# Substitutions in a nanobody designed against a Roseicella copper chaperone

A lone tryptophan, set in a loop near acidic and basic residues, distinguished the site addressed on this target, a copper chaperone from Roseicella. The binder was a nanobody of 126 residues, numbered sequentially rather than by an antibody scheme. All structures and effects on binding came from computation, not experiment.

Target sequence: MVRFKVGNMRCGGCARAVTAALRSVDPKAEVHVDLARREISVESWTSDDRLSHALRNAGFEGQRLAA

Starting nanobody: QVQLQESGGGLVQAGGSLRLSCAASGGVSSLSSMAWFRQAPGKAREFAAGIRIRTGSTDYEDSVKGRFTISRDNAKNTMYLQMNSLKPEDTAVYYCAAMRRYLPGYTDPNENRIYWGKGTQVTVSS

Initially, the binder's A35, F37, F47, A97, M99 and I114 surrounded that tryptophan, W45. CDR2 faced the target's D26, K28 and E30, while CDR3 reached M1 and the strand residues H32, S41 and E43. Each trial was built on the running best and compared with it.

## S57->D

The binder's S57, in CDR2, only grazed the target's K28. From what the model says, S57->D likely had no appreciable effect on binding, and it was not retained. The aspartate found no lasting partner despite the nearby lysine, and the binder's R52 lost its salt bridge to E43.

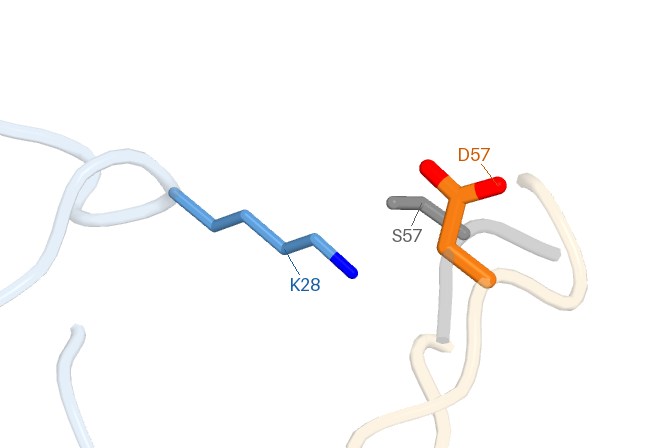
S57->D beside K28, with the old side chain gray, the new one orange and target residues blue. These views use one predicted model apiece and draw its polar contacts as dashes; a bond that most other predictions lack is treated as absent in the text.

## R113->Y

R113, in CDR3, rested against the target's M1, close to the like charge of its R3. With R113->Y applied, binding was presumably enhanced, and the variant became the running best. The tyrosine lay against M1, R3 and A67, although the binder's R52 lost a hydrogen bond to the E43 backbone. A neutral ring probably offered broader packing while relieving repulsion.

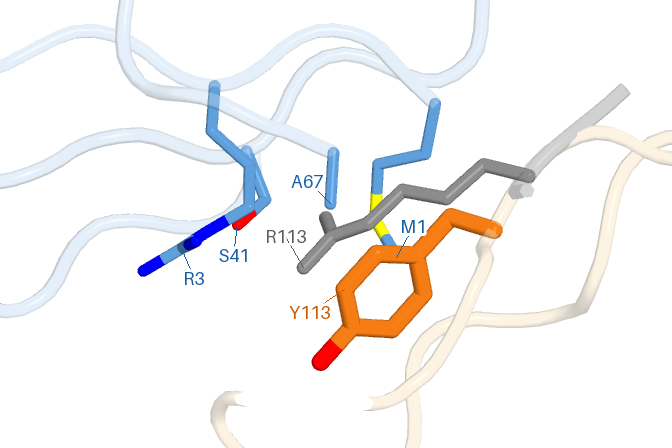
R113->Y with the target's M1, R3, S41 and A67.

## S32->Y + M99->E + Y113->T

S32, in CDR1, hydrogen-bonded to the target's E43. In CDR3, M99 touched M1, E43, S44 and W45, and Y113 touched M1, R3 and A67. Together the substitutions likely disfavored complex formation strongly and were discarded. No reliable pose emerged. A carboxylate near E43 and the loss of the tyrosine ring were plausible causes, but neither was isolated.

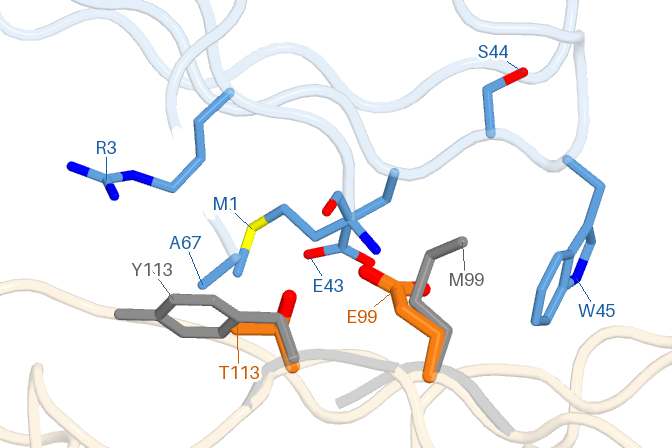
M99->E and Y113->T laid onto the earlier pose, with the target's M1, R3, E43, S44, W45 and A67.

## A35->M

A35, in CDR1, sat against the target's W45. The A35->M variant probably bound far worse and was dropped. It could not be placed with confidence, which suggested that methionine crowded the space that alanine left for the indole ring.

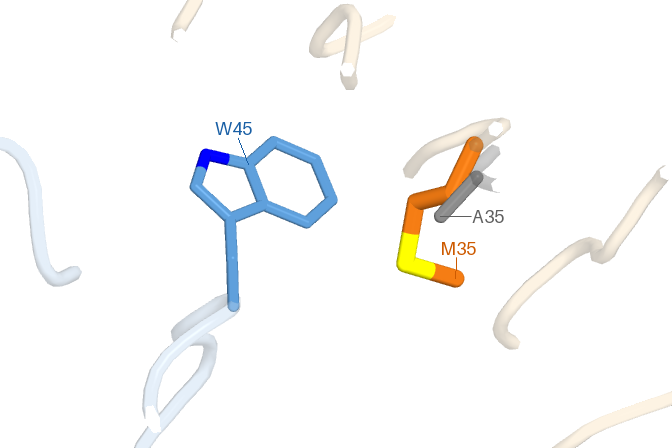
A35->M beside the target's W45.

## A98->V

A98, in CDR3, made only glancing contact with the target's W45. Bearing A98->V, the binder was predicted to bind less strongly, so the running best stood. Valine remained equally peripheral. The binder's R52 gained a salt bridge to D26 and a hydrogen bond to the E43 backbone, and S57 settled against K28, but these gains did not explain the decline.

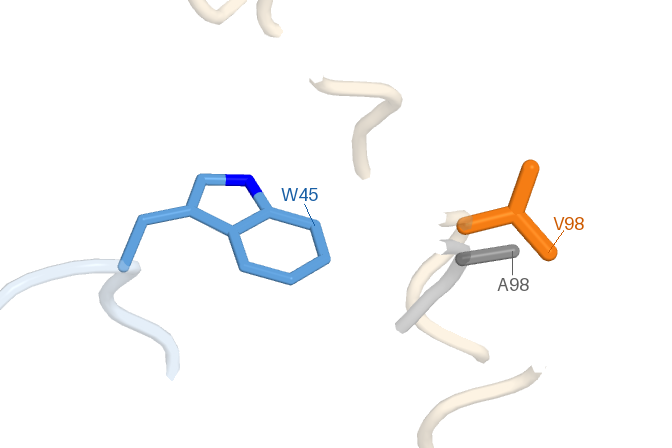
A98->V near the target's W45.

## S33->M

S33, in CDR1, hydrogen-bonded to the target's W45. According to the model, S33->M likely left binding much as it was, and it was not adopted. Methionine spread over E43, S44 and W45, while the binder's M99 lost touch with S44. In CDR2, R52 regained the E43 backbone, and R54 and D59 formed salt bridges with E30 and K28, respectively. The new contacts may simply have offset those surrendered.

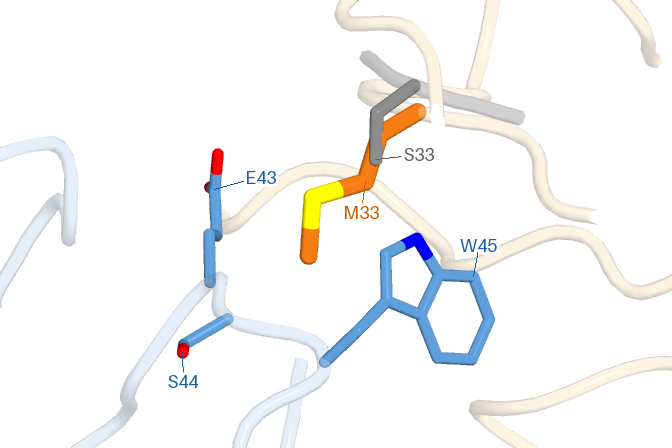
S33->M with the target's E43, S44 and W45.

## E111->R

E111, in CDR3, merely brushed the target's A67. With E111->R applied, binding was presumably maintained, and the running best was unchanged. Arginine made the same marginal contact, so the position was probably too peripheral for its charge to matter.

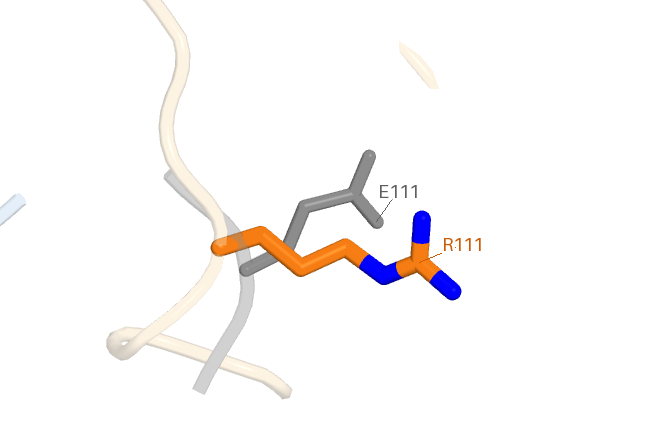
E111->R, with no target residue close enough to be drawn.

## R52->Q

R52, in CDR2, formed a salt bridge with the target's E30. R52->Q likely disfavored complex formation severely and was rejected. The prediction yielded no dependable arrangement. Shorter and uncharged, glutamine presumably could not replace arginine among the target's carboxylates.

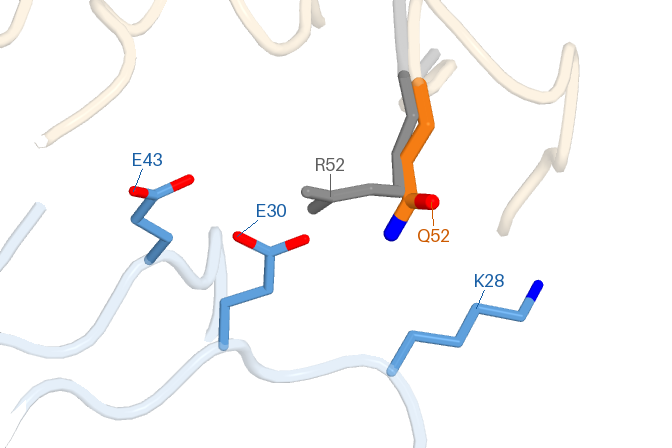
R52->Q with the target's K28, E30 and E43.

## R101->D

R101, in CDR3, had little contact with the target beyond skimming E43. The R101->D variant probably bound much worse and was set aside. Its placement was uncertain, and so slight an original contact did not explain the loss. Repulsion from E43 or an altered loop shape may have contributed.

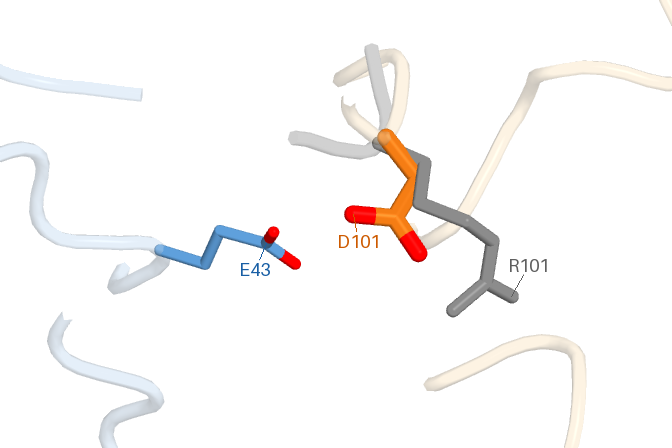
R101->D laid onto the earlier pose, near the target's E43.

## S33->M + A98->V + N112->P

The binder's S33 hydrogen-bonded to the target's W45, A98 grazed the same residue, and N112, in CDR3, had no persistent contact. Bearing all three substitutions, the binder was predicted to bind more strongly and became the running best.

M33 covered E43, S44 and W45, M99 lost S44, V98 stayed marginal, and P112 made no lasting contact. The binder's R52 gained a salt bridge to D26 and a hydrogen bond to the E43 backbone, while R54 paired with E30. Neither S33->M nor A98->V had helped alone. Proline may have stiffened CDR3, but it was never tested separately, so the gain belonged to the combination.

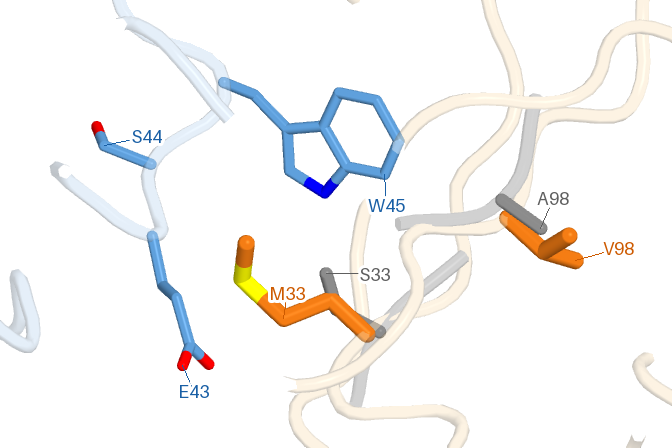
S33->M and A98->V with the target's E43, S44 and W45.

## R52->W + R101->N + Y102->H

The binder's R52 now paired with the target's D26, leaned on K28 and hydrogen-bonded to the backbones of K28 and E43. R101 skimmed E43, while Y102, in CDR3, covered M1, H32 and S41 and made a backbone hydrogen bond to E43. From what the model says, these substitutions likely diminished binding greatly, and none was kept. No credible pose was found. Removing R52 fitted the earlier glutamine result, although the three effects could not be separated.

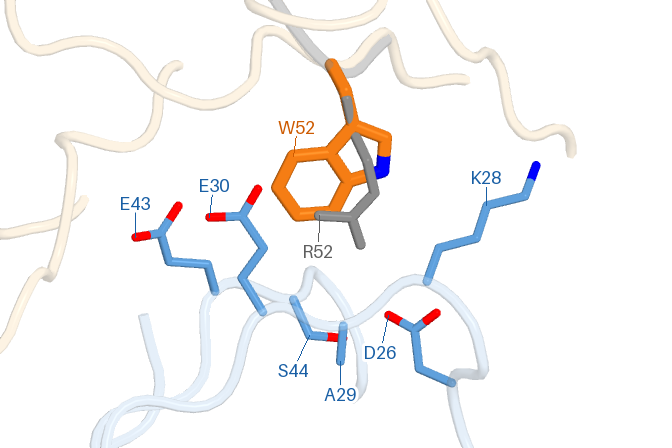
R52->W laid onto the earlier pose, with the target's D26, K28, A29, E30, E43 and S44.

## L103->R

L103, in CDR3, had no consistent contact with the target. With L103->R applied, binding was presumably enhanced, and the substitution was carried forward. Arginine likewise found no stable partner, and the only addition was the binder's D59 resting against K28. The contacts offered little explanation, so the effect may have been indirect.

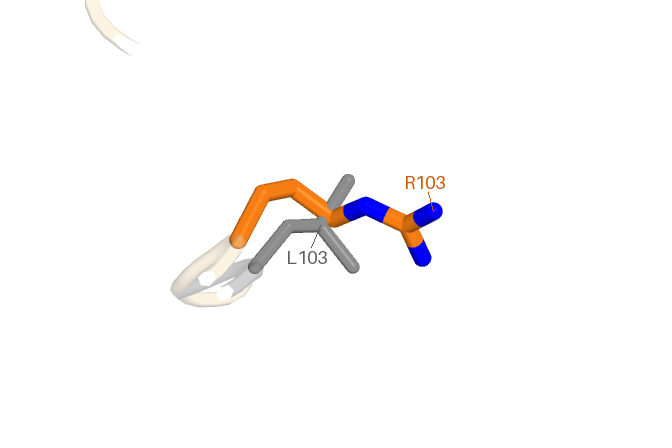
L103->R, with no target residue within drawing range.

## Y113->R

The binder's Y113 now lay against the target's M1 and A67. Restoring arginine likely disfavored complex formation markedly, and tyrosine was retained. R113 kept M1 but not A67, and the binder's D59 lost its packing against K28. This reversal supported the inference that a neutral ring suited the patch better than a flexible cation.

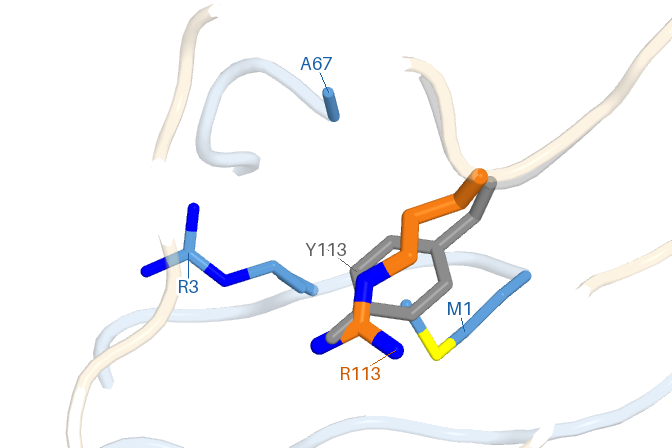
Y113->R with the target's M1, R3 and A67.

## I114->V

I114, in CDR3, bordered the target's W45. The I114->V variant probably bound about equally well and did not replace the running best. Valine still reached W45, although the binder's D59 no longer rested on K28. A slightly smaller branched hydrophobe apparently sufficed.

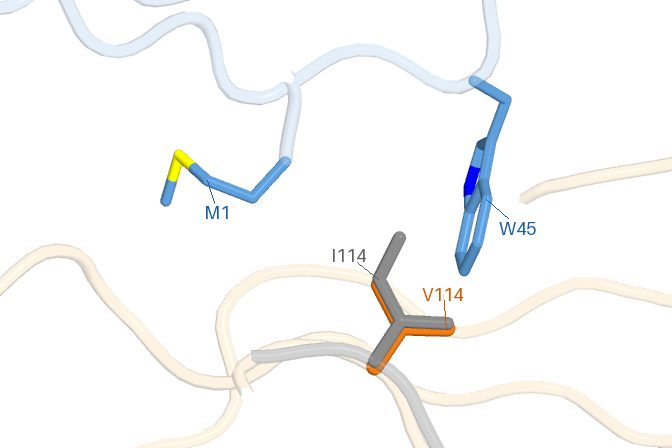
I114->V with the target's M1 and W45.

## M33->S + S57->T + Y113->R

The binder's M33 covered the target's E43, S44 and W45, S57 now hydrogen-bonded to K28, and Y113 touched M1 and A67. Bearing these substitutions, the binder was expected to bind far less strongly, and they were discarded. No trustworthy complex was obtained. Y113->R alone had caused a large predicted loss, so little could be concluded about the other two.

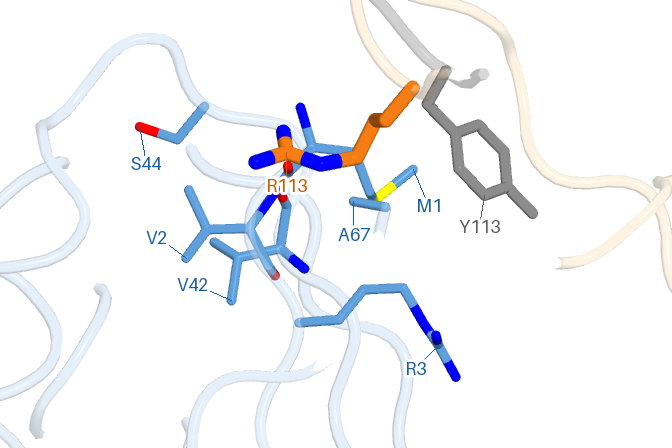
Y113->R laid onto the earlier pose, with the target's M1, V2, R3, V42, S44 and A67.

## Y102->L

The binder's Y102 spanned the target's M1, H32 and S41, with a backbone hydrogen bond to E43. According to the model, Y102->L likely diminished binding sharply, and it was not kept. The pose became unreliable. Since leucine could in principle preserve a backbone bond, the loss probably reflected the missing aromatic side chain.

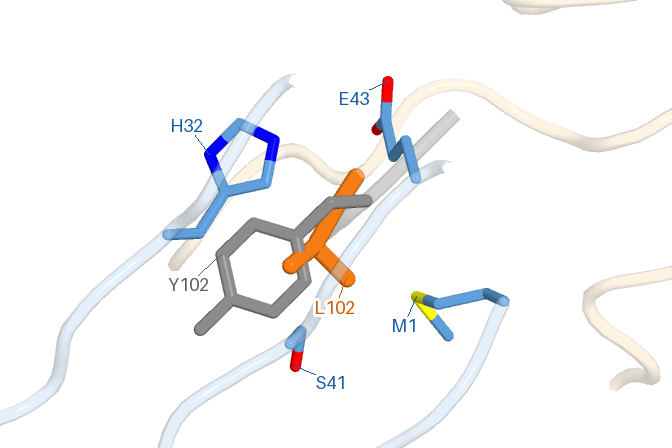
Y102->L with the target's M1, H32, S41 and E43.

## The resulting design and the preferences of the site

The best design overall carried S33->M + A98->V + L103->R + N112->P + R113->Y. It was predicted to bind far better than the starting nanobody, with moderate confidence in the modelled interface.

Final nanobody: QVQLQESGGGLVQAGGSLRLSCAASGGVSSLSMMAWFRQAPGKAREFAAGIRIRTGSTDYEDSVKGRFTISRDNAKNTMYLQMNSLKPEDTAVYYCAVMRRYRPGYTDPNEPYIYWGKGTQVTVSS

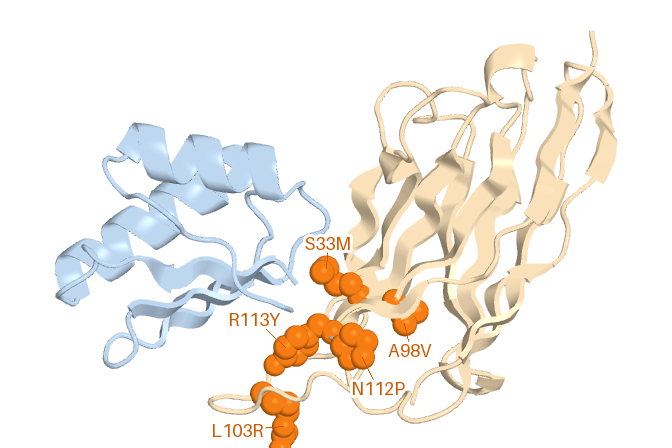
The final complex, with the target pale blue, the binder pale orange and side chains that differ from the start as orange spheres.

The predictions favored a hydrophobic enclosure for the target's W45, formed by the binder's M33, A35, F37, F47, A97, M99 and I114. Position 35 appeared to need a small side chain, whereas 33 accepted serine or methionine and 114 accepted valine. Around the target's M1, they favored tyrosines at binder positions 102 and 113, reaching toward H32 and S41 and toward A67, respectively.

On the charged side, they favored arginine at binder position 52, paired with a target carboxylate. The modelled salt bridges of R54 with E30 and D59 with K28, and the hydrogen bond of S32 with E43, completed this side but were not tested individually. The choices to avoid, by these predictions, were bulk at 35, loss of arginine at 52, aspartate at 101, leucine at 102 and arginine at 113.